Interviewer: How does a nanobody hold a surface of exposed backbone, scattered hydrophobic side chains and a charged arginine? Our target is a thioredoxin domain-containing protein from Gammaproteobacteria.

Target sequence: MRMRFPVLTQFDFHHRLAETPGTALVLFTAPGCGACRRMRAALAALAPEHPEWRIFEVDAGQDLALTREFEVFHLPGLFLYRGGRYHAALEVASIPARVEAAVDALSAQPPEEAP

Starting nanobody: QVQLVESGGGLVQAGGSLRLSCAASGNISNFRLMGWYRQTPGSQRELVATIFRSPDYPAGNTNYVDSVKGRFTISGDNAKNTVYLQMSSLKPEDTAVYYCNLYQLSDTSPPKGDYWGQGTQVTVSS

Computed backbone of the complex, before any changes:
């Protein structure tokens, strides 16, 4: 069984993200989603090489309030937070190098407006 | 392309019970949340209960707002794309319009969408 990253809910999401310095990634998944498992695997491969990253999950099959807030319809959803604030959505293949490059590229740009 | 048909609202005495139902038809995703929200005049709709279904979870995972835990039970008939809310030990503060909601997810190409029913009034007299 593949381990999940720490799960956030509508009750702790905004507080936990606001208190997280540096780079945070938020992965929206649901049970039975193969694409979600592939993205989780890519992030798990990256995590040891980025100990400064914080990676969280939201269960889109349980927390509809967050899922609706971020307008997640296509799974998985992946979002970048920087310095406790929303930065960008990542639309990238679930390949570790591609995810890493996307994080680097987006981090170099100004934050996008949250959904 | 999705239609929601709600039923089961009405007037009930405090302590009583009601059962709401909502049937979905049309292009229904294998990955979906279905359930109820409720609304009183002057307030935003609040979640009451949802059930998530996917191919790996045909029985569904449930979620409830704290104020109804132990009193309301959401369940479903997967073959009919129908969910039920059994409401027990009803209180005057449960009085609201109850809206069926279907939120469709996709891990490939949509059907996507956030669909709402017309709403059904539940009134609990003291």
């Amino acid at each position: 069984m593949r381990m999940r990253f720490p799960v956030l809910t509508q009750f702790d999401f905004h507080h936990r993200l606001a208190e997280t310095p540096g780079t945070a990634l938020v992965l929206f998944t649901a049970p039975g989603c193969g694409a979600c498992r592939r993205m989780r695997a890519a992030l798990a491969a990256l995590a040891p090489e980025h100990p400064e990253w914080r990676i969280f999950e939201v269960d889109a099959g349980q927390d509809l309030a967050l899922t609706r807030e971020f307008e997640v319809f296509h799974l998985p959803g992946l979002f970048l937070y920087r310095g406790g604030r929303y930065h960008a959505a990542l639309e990238v293949a679930s390949i570790p190098a591609r995810v890493e490059a996307a994080v680097d590229a987006l981090s170099a740009q100004p934050p996008e407006e949250a959904p | 392309q999705v239609q929601l048909v709600e039923s089961g609202g009405g007037l009930v005495q405090a302590g009583g019970s009601l059962r709401l139902s909502c049937a979905a038809s049309g292009n229904i995703s294998n990955f979906r949340l279905m359930g109820w929200y409720r609304q009183t005049p002057g307030s935003q709709r609040e979640l009451v209960a949802t059930i998530f279904r996917s191919p790996d979870y045909p029985a569904g995972n449930t979620n409830y707002v704290d104020s109804v835990k132990g009193r309301f039970t959401i369940s479903g008939d997967n073959a009919k794309n129908t969910v039920y809310l059994q409401m027990s030990s009803l209180k005057p503060e449960d009085t609201a319009v109850y809206y069926c909601n279907l939120y469709q997810l996709s891990d490939t190409s949509p059907p996507k969408g956030d669909y709402w029913g017309q709403g059904t009034q539940v009134t609990v007299s003291s």

Designer: It needs to pair polar groups while covering nonpolar ones. All structures and outcomes here are computed predictions, not experimental measurements. Numbering is sequential along each chain, and each trial is compared with the baseline, the best design so far.

Interviewer: Does S54F, in CDR2, improve affinity?

Designer: No, predicted affinity drops. Serine hydrogen-bonds to the backbone of target P31, which phenylalanine's side chain cannot do. That may matter, though the variant's placement is uncertain.

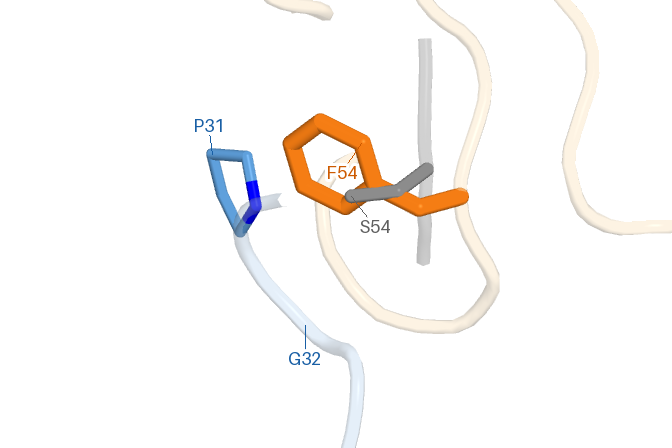
S54F beside target P31 and G32, with the old side chain gray, the new one orange and target residues blue. In every panel, a dashed line is a polar contact in that particular model; the text counts only contacts that most of the models share.

Interviewer: Is Y103Q, in CDR3, better, worse or the same?

Designer: Far worse, as modelled. Tyrosine lies against target L64, T67, R68, V72 and F73 and hydrogen-bonds to the T67 and V72 backbone. Glutamine yields no reliable pose, suggesting that polarity cannot replace the ring.

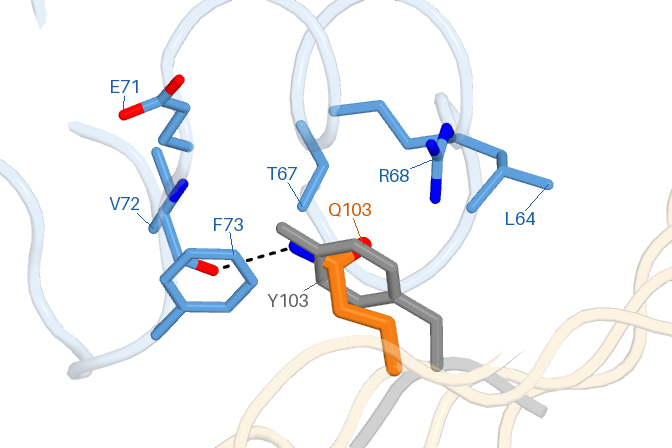
Y103Q with target L64, T67, R68 and E71 to F73.

Interviewer: What does D56Y, in CDR2, do to the interaction?

Designer: Nothing notable is predicted. Either side chain rests on target G32. Binder S106 and K112 gain contacts with target H74, without evident benefit.

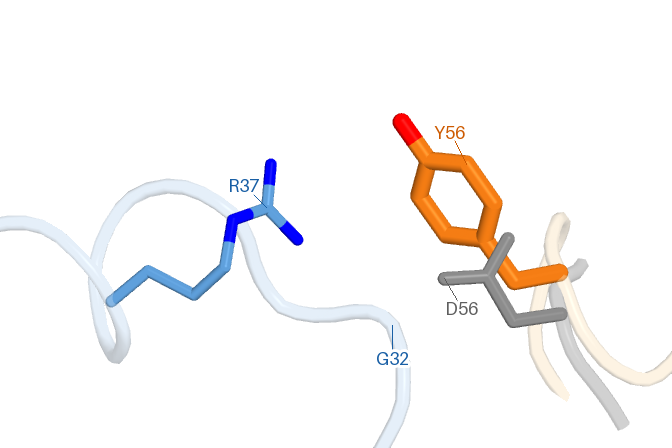
D56Y near target G32 and R37.

Interviewer: Does D56E bring stronger binding?

Designer: No, computed binding matches the baseline. Glutamate keeps the G32 contact and reaches target R37 for a salt bridge, perhaps too exposed to help. At target H74, binder K112 gains packing while T108 loses a hydrogen bond.

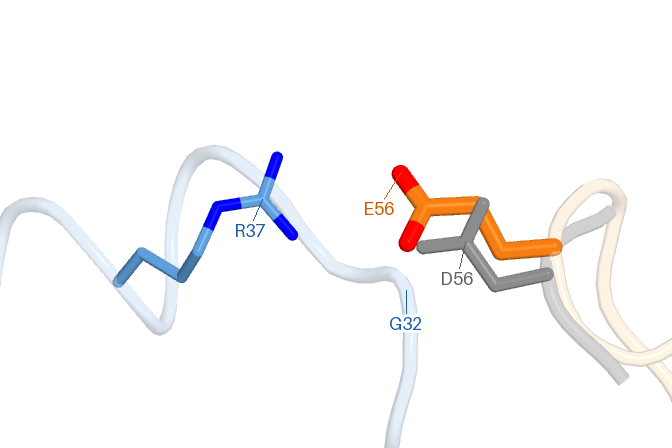
D56E near target G32 and R37.

Interviewer: Does F31N/Y57L/L105S, spanning all three CDRs, make a better or worse binder?

Designer: A much worse one in the prediction, with no dependable pose. Binder F31 covered target G32 and C33, Y57 covered P31, and L105 covered F73 and L75. Lost nonpolar surface is a plausible cause, but no single mutation can be blamed.

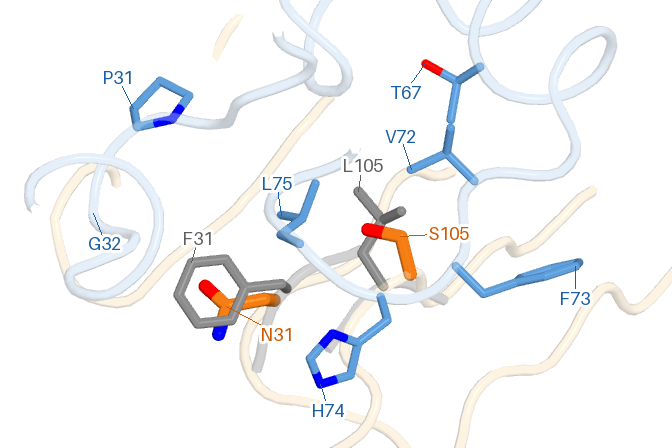
L105S and F31N laid onto the earlier design's pose, with target P31, G32, T67 and V72 to L75.

Interviewer: Would Y103V lose grip?

Designer: Yes, its predicted grip loosens sharply, and its placement is unresolved. Valine is hydrophobic but presumably too short to span target L64 to F73, and it has no hydroxyl for the backbone.

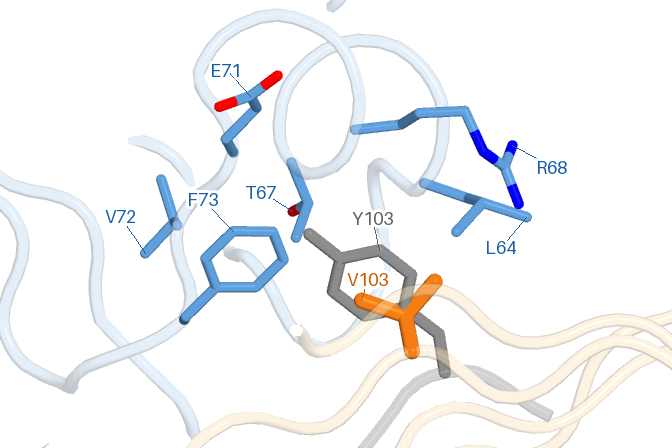
Y103V with target L64, T67, R68 and E71 to F73.

Interviewer: Does affinity improve with L33V, in CDR1?

Designer: Yes, predicted affinity improves, and this becomes the baseline. Valine touches target G61 and L64 just as leucine did, while binder Y103 loses its packing on target V72. These contacts don't explain the gain.

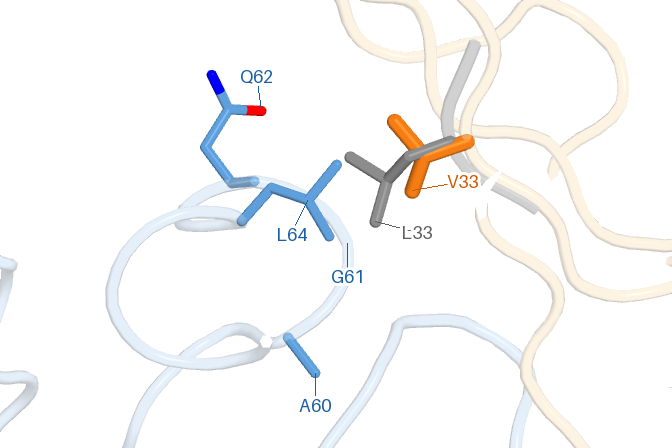
L33V beside target A60, G61, Q62 and L64.

Interviewer: How does V33M/F52Y/D107T, one mutation in each CDR, compare?

Designer: About the same in the model, so the baseline stands. Methionine additionally reaches target Q62. Tyrosine keeps the packing on target A30, P31 and G61 and adds a hydrogen bond to P31's backbone. Residue 107 stays peripheral. Individual effects could be cancelling.

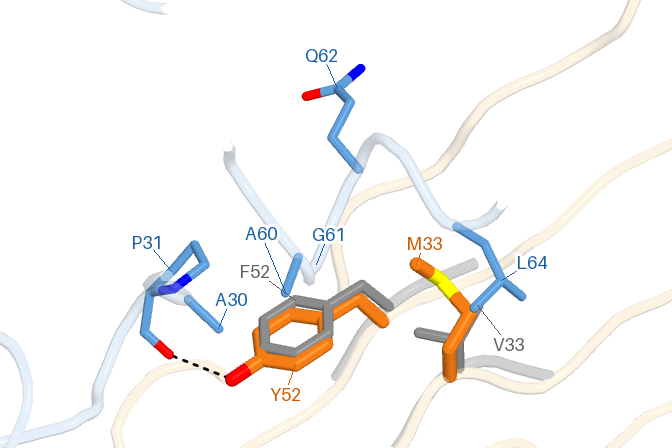
F52Y and V33M with target A30, P31, A60 to Q62 and L64.

Interviewer: What does S54W/Q104V/D107W, in CDR2 and CDR3, do?

Designer: It loosens the predicted interaction. W54 trades the hydrogen bond to target P31 for packing, while residues 104 and 107 still only graze the target. Binder V33, F52 and D56 lose contacts with target G61, P31 and G32 respectively, so the added bulk may displace that side of the interface.

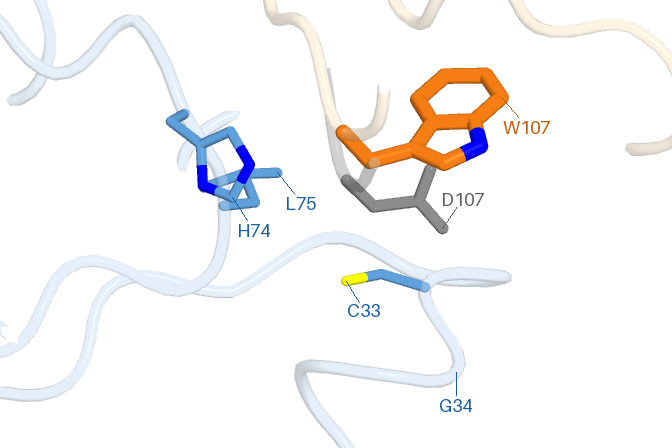
D107W with target C33, G34, H74 and L75.

Interviewer: Does V33W/Y103Q/L105V strengthen binding?

Designer: No, computed binding weakens greatly, and no pose is trustworthy. It enlarges the side chain facing target G61 and L64, shortens the one on F73 and L75, and removes the central tyrosine. Y103Q was very damaging alone, so the other two cannot be judged.

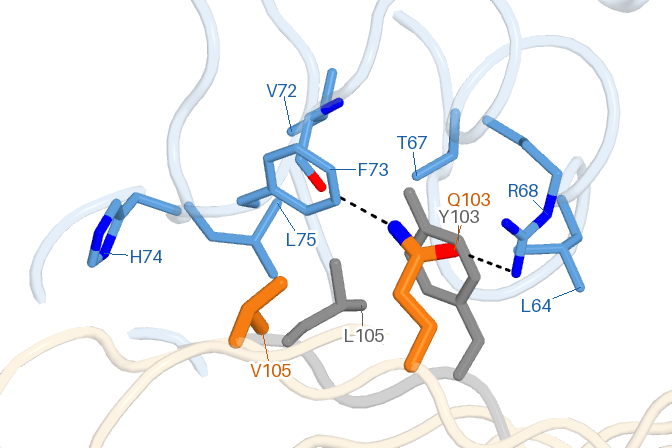
Y103Q and L105V with target L64, T67, R68 and V72 to L75.

Interviewer: Is the binder better or worse with Q104Y, in CDR3?

Designer: Better by prediction, and it becomes the baseline. Glutamine skimmed target F73, and tyrosine only skims V72 and F73. Binder Y103 regains packing on V72, but S54, D56 and L105 lose contacts with target P31, G32 and F73 respectively. The benefit may be indirect, through the loop's shape.

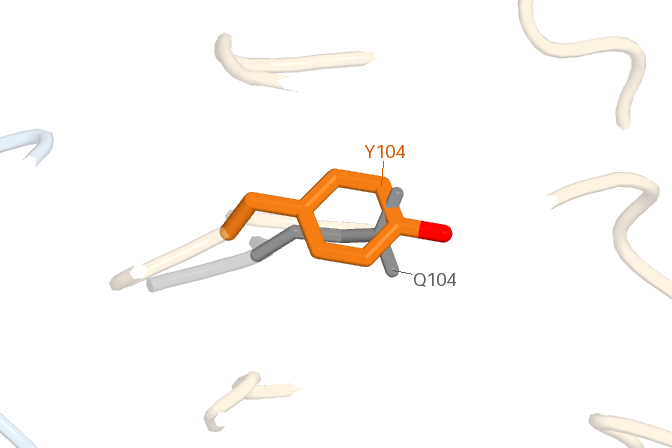
Q104Y, with no target residue close enough to be drawn.

Interviewer: Would F31I/S54N/D56E loosen the grip?

Designer: No, the modelled grip tightens, and all three carry forward. Isoleucine keeps target C33 but gives up G32. Where S54 had no steady contact left, asparagine hydrogen-bonds to the backbone of target P31 and G32. E56 merely brushes G32. An amide suits exposed backbone, but the credit belongs to the set.

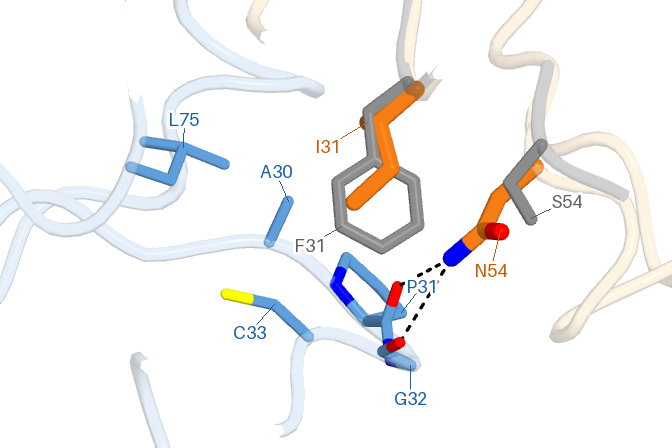
F31I and S54N with target A30 to C33 and L75.

Interviewer: Does D107E, in CDR3, raise affinity?

Designer: No, predicted affinity falls steeply. In this baseline, aspartate rests on target H74 and pairs backbone to backbone with F73. The longer glutamate instead lies on target C33 and A35 and bonds to the G34 and A35 backbone. Binder S106 replaces L105 in pairing with target L75, and N54 loses its G32 bond. The loop seems to slip into a less favorable register.

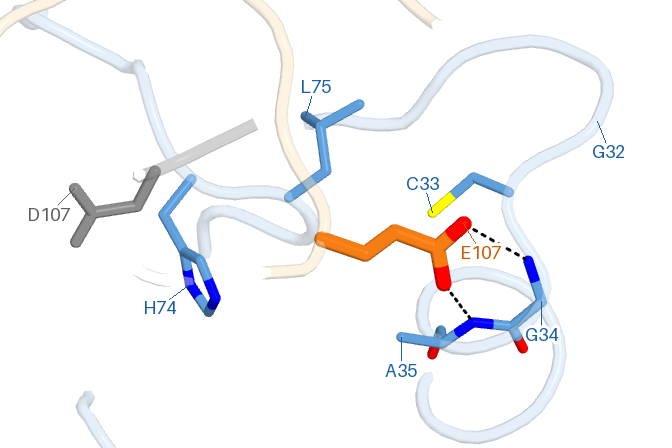
D107E, with the old binder laid onto the new pose, beside target G32 to A35, H74 and L75.

Interviewer: Is Y103H better, worse or the same?

Designer: Far worse in the prediction. Histidine still touches target L64, T67, R68 and F73 and bonds to V72's backbone, but loses the bond to T67. An earlier baseline managed without that bond, so the smaller, more polar ring probably matters too.

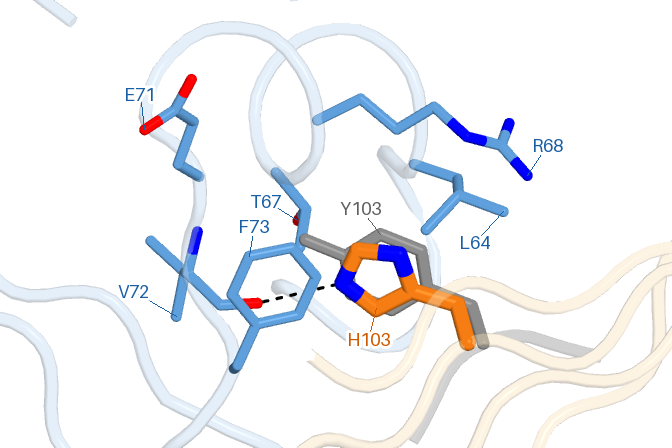
Y103H with target L64, T67, R68 and E71 to F73.

Interviewer: What does D107E/S109P/K112R, all in CDR3, do to the interaction?

Designer: It loosens it greatly, as computed. R112 keeps lysine's contact with target F73 and adds a salt bridge to E71, while P109 grazes H74, where serine had no steady contact. But E107 again moves to target C33 through A35, and the backbone pairing shifts, which could account for the loss.

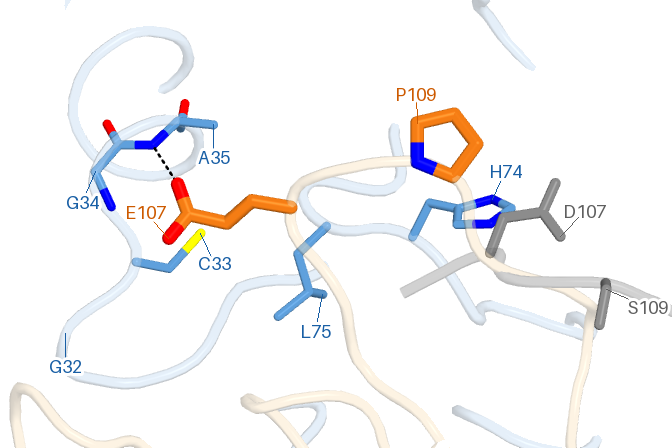
D107E and S109P, with the old binder laid onto the new pose, beside target G32 to A35, H74 and L75.

Interviewer: Does N101Q, at the base of CDR3, give stronger binding?

Designer: No, predicted binding is much weaker, and the pose is in doubt. Asparagine hydrogen-bonds to target R68. Glutamine offers the same amide one carbon farther out, so reach seems critical.

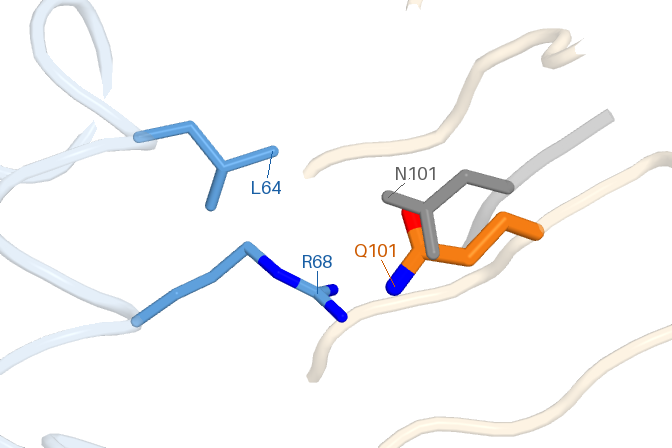
N101Q with target L64 and R68.

Interviewer: Does Y104N/D107E/K112R make a better or worse binder?

Designer: A worse one, the model says. N104 only skims target F73, and R112 rests on F73 as lysine did. E107 again turns toward target C33 through A35, with binder S106 taking over the pairing to L75. That recurring shift is the likeliest cause, though it isn't isolated here.

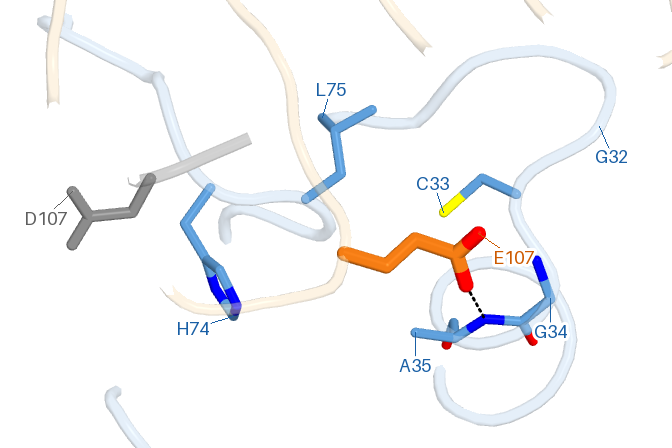
D107E, with the old binder laid onto the new pose, beside target G32 to A35, H74 and L75.

Interviewer: Which design is best overall?

Designer: The one carrying F31I/L33V/S54N/D56E/Q104Y. It is predicted to bind far better than the start, with a confidently modelled interface.

Final nanobody: QVQLVESGGGLVQAGGSLRLSCAASGNISNIRVMGWYRQTPGSQRELVATIFRNPEYPAGNTNYVDSVKGRFTISGDNAKNTVYLQMSSLKPEDTAVYYCNLYYLSDTSPPKGDYWGQGTQVTVSS

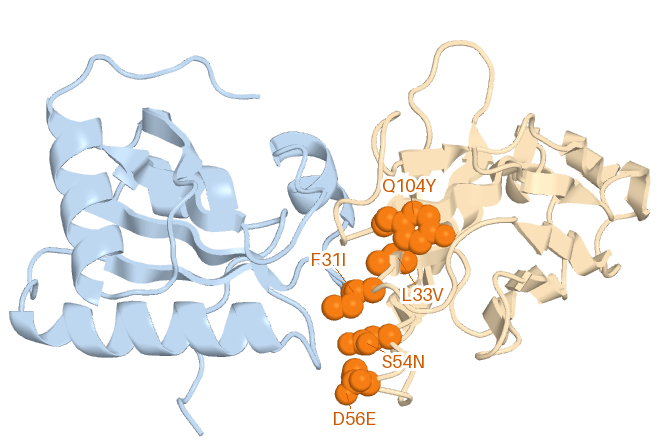
The whole final complex, target pale blue and binder pale orange, with side chains that differ from the start as orange spheres.

Interviewer: So what does this target want from a binder?

Designer: The predictions favor tyrosine at binder 103, with its ring against target L64, T67, R68 and F73 and its hydroxyl available to the backbone. Target R68 is held by binder Y37, N101, D114 and W116, through hydrogen bonds, a salt bridge and aromatic packing. Binder 105 to 107 pair with the backbone of target F73 and L75, with aspartate preferred to glutamate at 107.

They also favor valine over leucine at binder 33, facing target G61 and L64, and tyrosine over glutamine at 104. Along target A30 to C33, the best design uses nonpolar packing from I31, F52 and Y57, plus backbone hydrogen bonds from N54. Binder 56 appears tolerant.

They argue against bulky aromatics at 54, against glutamine, valine or histidine at 103, and against lengthening 101 or 107. At this site, an extra salt bridge or hydrogen bond is no guarantee of better predicted binding.